Q: An aspartate in a loop of the target, a carrier domain-containing protein from Streptomyces, is cradled by tyrosine and arginine side chains of the starting nanobody. Here are both chains.

Target: MTPPQSLDDDAGDIMATQLAQAWHMTFGTPPDESSNFYEAGGQSIDAARMASAAAQSLPQVEDLDAHLMTSLLNEERWADVVRSGREFIAQSPRDPDLGTAG

Starting nanobody: QVQLQESGGGLVQAGGSLRLSCAASGIIFGTGITAWYRQTPGKQRERIAIILTEEIILYVDSVKGRFTISRDDAKNTMYLQMNSLIPEDTAVYYCNLRIILRGSSDTFWGRGTQVTVSS

Predicted starting complex, target first:
Amino acid sequence: MTPPQSLDDDAGDIMATQLAQAWHMTFGTPPDESSNFYEAGGQSIDAARMASAAAQSLPQVEDLDAHLMTSLLNEERWADVVRSGREFIAQSPRDPDLGTAG
Amino acid sequence: QVQLQESGGGLVQAGGSLRLSCAASGIIFGTGITAWYRQTPGKQRERIAIILTEEIILYVDSVKGRFTISRDDAKNTMYLQMNSLIPEDTAVYYCNLRIILRGSSDTFWGRGTQVTVSS
Repeated sequence: MTPPQSLDDDAGDIMATQLAQAWHMTFGTPPDESSNFYEAGGQSIDAARMASAAAQSLPQVEDLDAHLMTSLLNEERWADVVRSGREFIAQSPRDPDLGTAG
Repeated sequence: QVQLQESGGGLVQAGGSLRLSCAASGIIFGTGITAWYRQTPGKQRERIAIILTEEIILYVDSVKGRFTISRDDAKNTMYLQMNSLIPEDTAVYYCNLRIILRGSSDTFWGRGTQVTVSS
């Protein structure tokens, strides 16, 4: 049995899954670890659409859309985009009251 | 040196309008991401409007229908049109630019302009 994931791990998994689905819809094939956004034919409008779509599942993570768009356009490999997105989510501010049972 | 400078803030009565401007020098917007944030004393800065691309413009619910973000690339200036202002809109407003280049990205902030909405 896999150990329970942290809340940051769950959000990272959601982000990665949603961004991969957006990639698949945009380019017609799922990404692999070494996929490059420009080699797949991506343009800045594609990056914005994909980033916005993925970020909708995590509205509590402010600026995730801008981060993912920037990462898609800047990172050489899909694996680096995913890693960067997970790091961003983990470093994002949290409301302290959201973590306390009421 | 890259500088962003907001202008157009001030005191306005509830129900009024203001237009904020943010002029950039030392850099052009290009395909960069432009946004407006605001901060009330004692609270975290919040993003209220963003242009990802000309086709994808997003607002927080509290300003939808009242505020409009835009940019004029020829003037290297971004704008925030603020209508139907309410006292809860009182804040310091900051413009933000994210420049996206291969192998790097840079984020720049304006110094802020105060908007005060009297009841």

How does the rest of the site look?

A: That aspartate is D63, in an acidic stretch with E62 and D65 that faces the binder's Y37, R47 and R98. Nearby, the binder's CDR loops cover helical target residues, including I45, A48, A66, M69 and L73. Numbering is sequential along each chain, not by an antibody scheme. Every structure and outcome here comes from computation, and none from an experiment.

Q: Each candidate mutates the running best, initially the starting nanobody. What does I33T/I56V do?

A: It is predicted to destabilize the complex greatly. Originally, I33 in CDR1 rests against target A66 and M69, and I56 in CDR2 against target I45, A48 and R49. The candidate has no reliable pose. Both mutations shrink a hydrophobic side chain and threonine adds polarity, so lost nonpolar contact is a plausible cause.

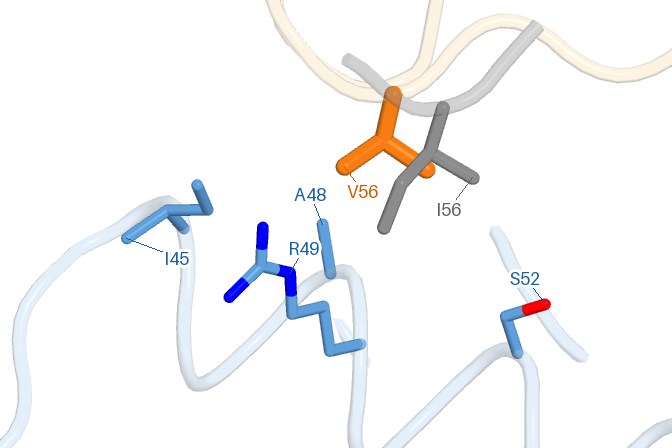
I56V near target I45, A48 and R49, with the old side chain gray, the new one orange and target residues blue. Throughout, dashed lines are the polar contacts of just the one model drawn; only those that persist from model to model count as bonds in the text.

Q: And L52S/R98E?

A: A large destabilization is predicted, with no dependable pose. L52 in CDR2 normally covers target A66 and M69, while R98 in CDR3 forms a salt bridge with target D63. Serine probably leaves the patch exposed, and glutamate would face a like charge. Either could be responsible.

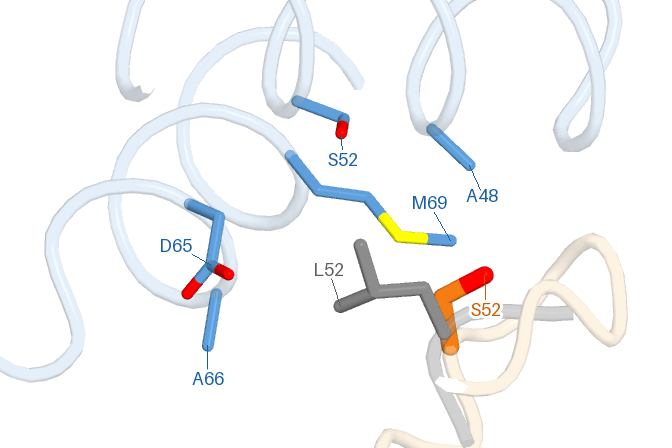
L52S laid onto the earlier design's pose, near target D65, A66 and M69.

Q: What about I33A/L52H?

A: This pair is predicted to destabilize the complex severely, and its placement is uncertain. Both original side chains lie against target A66 and M69. Alanine is short and histidine more polar, so that shared surface likely loses its hydrophobic cover.

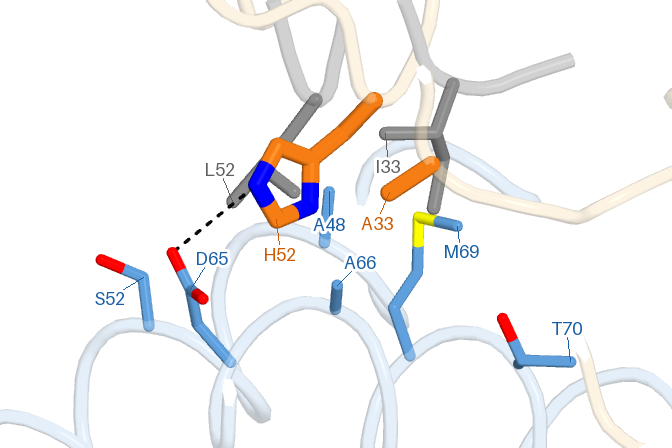
L52H and I33A with target A66, M69 and T70.

Q: How does L52R/L101E fare?

A: The prediction is a much less stable complex, again without a trustworthy pose. Arginine puts a charge where leucine meets target A66 and M69, which seems a poor match. L101 in CDR3 only grazes target N74, but its share of the loss cannot be separated.

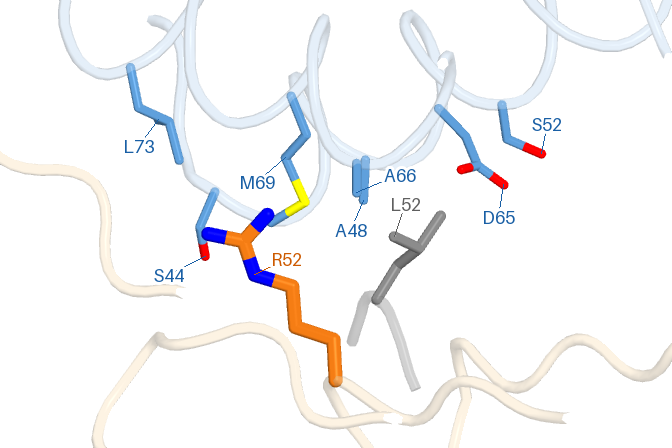
L52R laid onto the earlier design's pose, near target D65, A66 and M69.

Q: What happens with L101N?

A: It is predicted to stabilize the complex and becomes the running best. Leucine and asparagine both just brush target N74, so the contacts do not explain the gain.

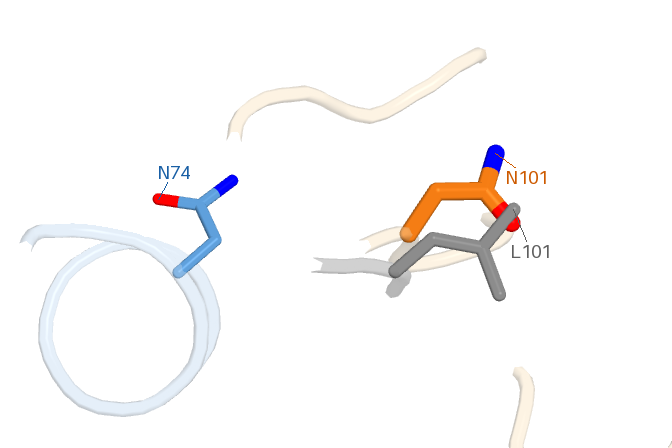
L101N beside target N74.

Q: And R98W?

A: Tryptophan is predicted to destabilize the complex sharply. It lies against target D63, A66 and H67, but the arginine's salt bridge to D63 is gone. Since this is the only mutation, it suggests that aromatic bulk cannot replace the charge pairing.

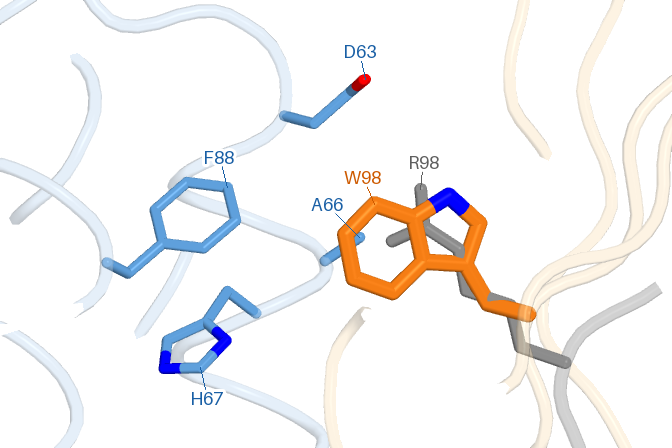
R98W with target D63, A66 and H67.

Q: What does S104V do?

A: The complex is predicted to lose stability. S104 in CDR3 hydrogen-bonds through its backbone to target N74, whereas valine only skims that residue. The branched side chain may shift the loop enough to break the bond.

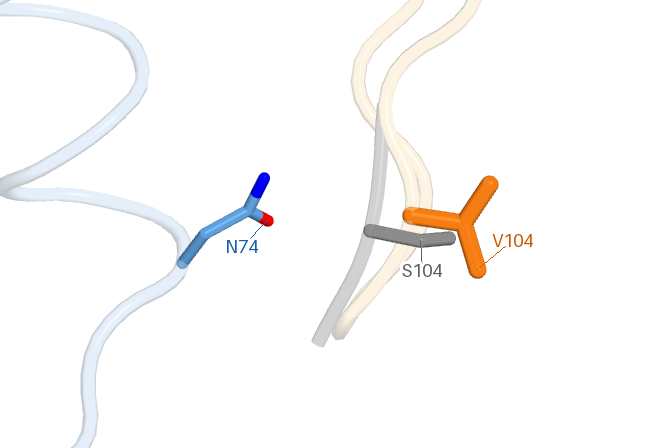
S104V beside target N74.

Q: How about T31I/L58K?

A: Predicted stability rises, and both mutations join L101N in the running best. L58 in CDR2 hardly reaches target S52 and D65, but lysine makes a hydrogen bond to the serine and a salt bridge to the aspartate. Position 31 in CDR1 has no persistent contact before or after. Lysine is therefore the likelier contributor, though it is not tested alone.

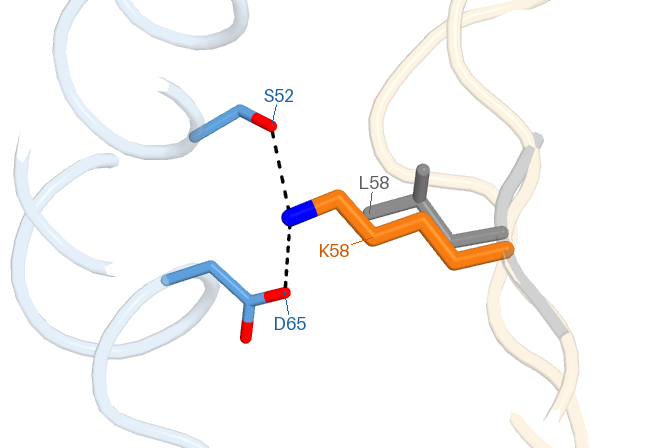
L58K with target S52 and D65.

Q: What comes of T53S?

A: Predicted stability is essentially unchanged, so the running best keeps threonine. T53 in CDR2 sits against target I45 and A48, and serine, lacking the methyl group, makes only glancing contact. That bit of packing appears to matter little.

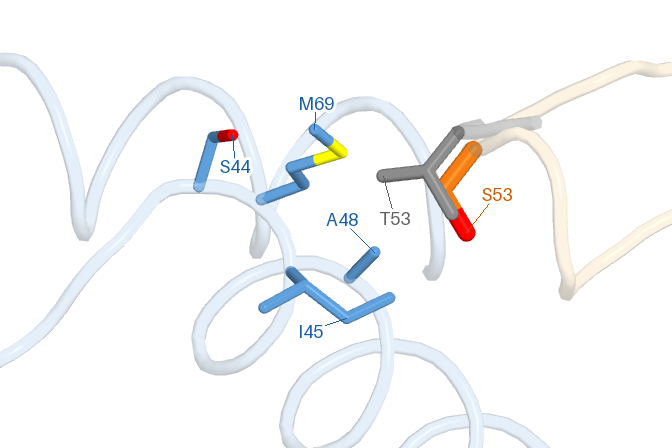
T53S near target I45 and A48.

Q: And R102G/S105R?

A: Together they are predicted to destabilize the complex. Glycine gives up R102's contact with target Y38. Further along CDR3, arginine replaces a serine that skims target T70 and N74, leaning on T70 and hydrogen-bonding to target S71. These gains may not offset the lost contact or a more flexible loop.

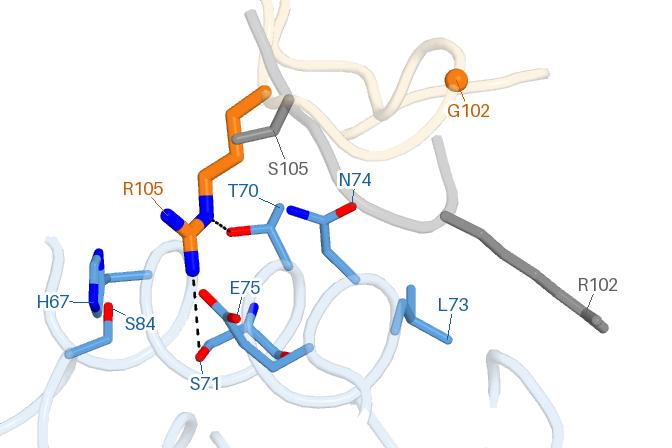
S105R and R102G with target T70, S71 and N74.

Q: What about K58M/S104Y?

A: A steep drop in stability is predicted. Methionine is about as long as lysine but uncharged, and it loses the bonds to target S52 and D65. Tyrosine, like valine earlier, loses the backbone hydrogen bond to target N74. Both losses probably count.

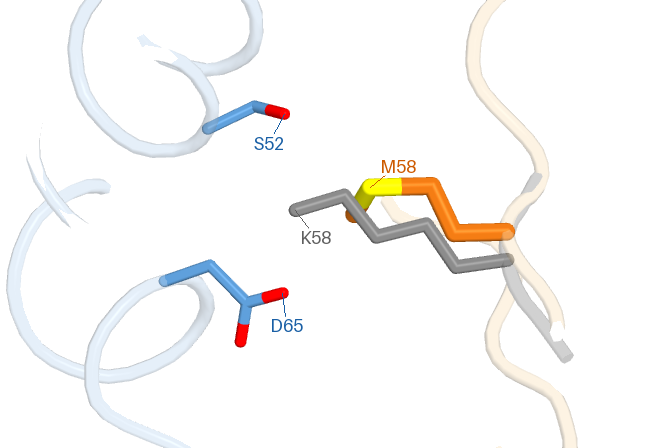
K58M with target S52 and D65.

Q: How does I50V/E55R fare?

A: It is predicted to destabilize the complex heavily. In CDR2, position 50 stays marginal, trading a faint contact with target A66 for one with D65. E55 rests on target I45, while its replacement brings a positive charge close to target R49. The salt bridge from binder R98 to target D63 also disappears. Repulsion may be displacing the binder, although the valine could contribute.

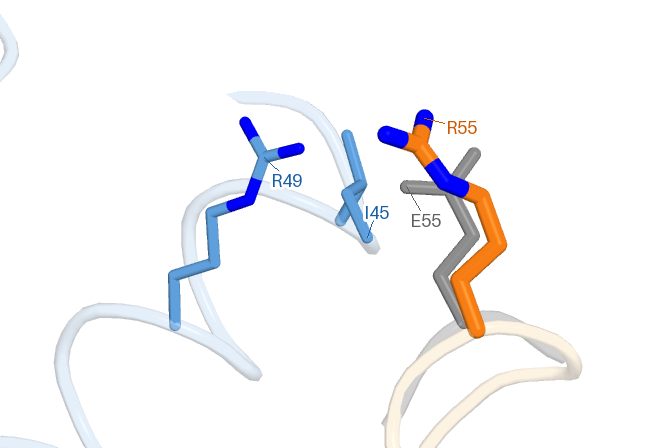
E55R near target I45 and R49.

Q: And F29S/T53V?

A: This candidate is predicted to stabilize the complex and takes over as the running best. Position 29 in CDR1 has no lasting contact either way. Valine retains threonine's contacts with target I45 and A48 and adds S44. Elsewhere, binder I31 settles against target S44 and L73, and binder R102 gains a salt bridge to target E76. Exchanging a hydroxyl for a methyl plausibly suits this largely nonpolar spot, but F29S may also help the loops settle.

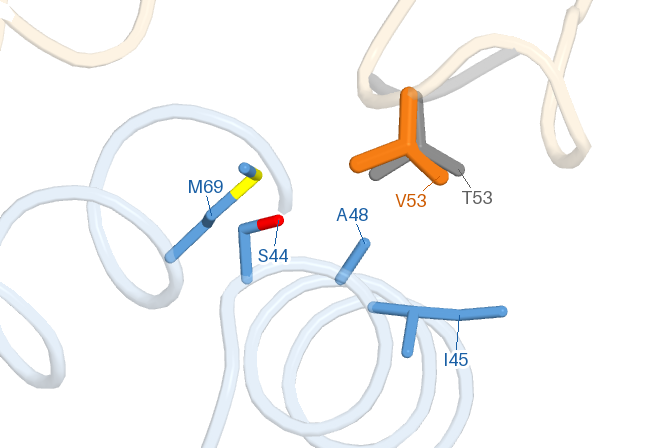
T53V with target S44, I45 and A48.

Q: What does E55M/S105L do?

A: The predicted effect is destabilizing. Methionine loses glutamate's contact with target I45. Leucine touches target T70 but forfeits the hydrogen bond that S105 now makes to target N74. The neighboring CDR3 backbone picks up hydrogen bonding to N74, apparently without making up the difference.

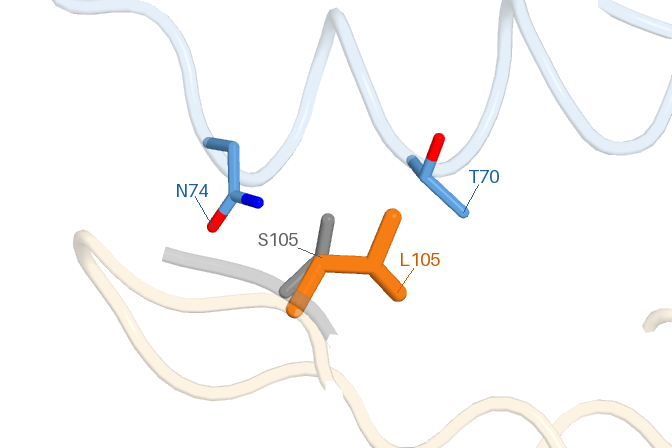
S105L near target T70 and N74.

Q: What about R102K?

A: It is predicted to leave stability about the same and is not carried forward. Arginine contacts target Y38 and pairs with E76, whereas lysine only brushes target L73 and N74. The contacts do not explain why this costs so little, but those arginine interactions seem dispensable.

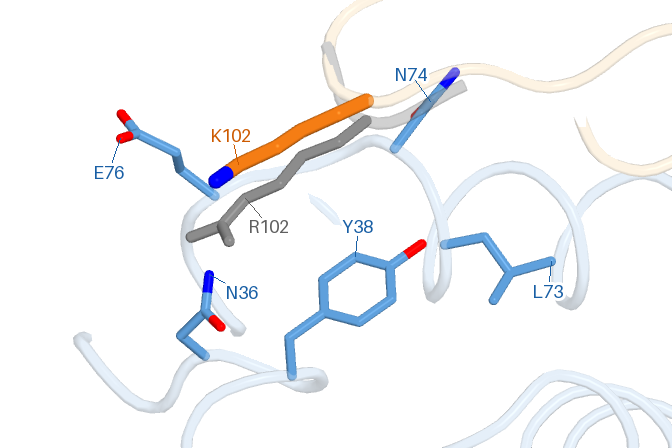
R102K with target Y38, L73, N74 and E76.

Q: And I31V/E55Y?

A: No appreciable change in stability is predicted, and the running best stands. Valine preserves isoleucine's contacts with target S44 and L73. Tyrosine meets target I45 more lightly than glutamate does, and binder V53 slips away from target S44. A negative charge at position 55 thus looks optional.

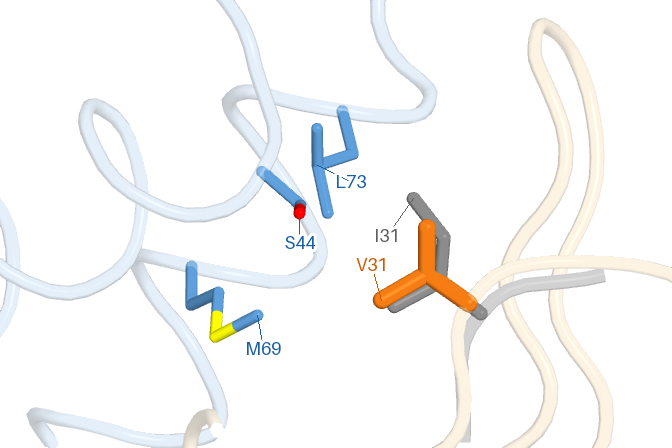
I31V with target S44, M69 and L73.

Q: Which design is best overall?

A: The one carrying F29S/T31I/T53V/L58K/L101N. It is predicted to form a far more stable complex than the starting nanobody, with a confidently modelled interface.

Final nanobody: QVQLQESGGGLVQAGGSLRLSCAASGIISGIGITAWYRQTPGKQRERIAIILVEEIIKYVDSVKGRFTISRDDAKNTMYLQMNSLIPEDTAVYYCNLRIINRGSSDTFWGRGTQVTVSS

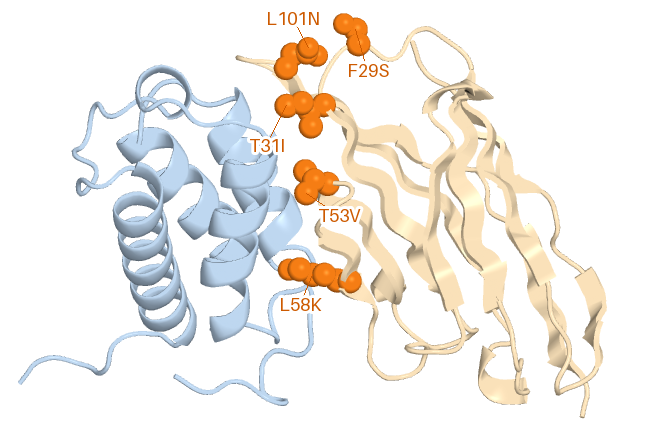
The final complex, with the target pale blue, the binder pale orange and side chains that differ from the start as orange spheres.

Q: What does this target want from a binder?

A: The predictions favor positive charge facing the target's acidic stretch: R98 at D63 and K58 at D65. Binder Y37 and R47 also engage that stretch, though neither is varied.

They also favor aliphatic side chains over the helices: binder I33 and L52 at target M69, V53 and I56 around target A48, isoleucine or valine at position 31 against target L73, and the unvaried I100 at target T70 and L73. In CDR3, they favor asparagine at 101 and small serines at 104 and 105, keeping the loop hydrogen-bonded to target N74. Position 102 accepts arginine or lysine.

The clearest things to avoid are trading R98's charge for bulk and enlarging S104. On evidence from paired mutations only, the predictions also disfavor smaller or more polar residues at 33, 52 and 56, an uncharged residue at 58, and a positive charge at 55 beside target R49.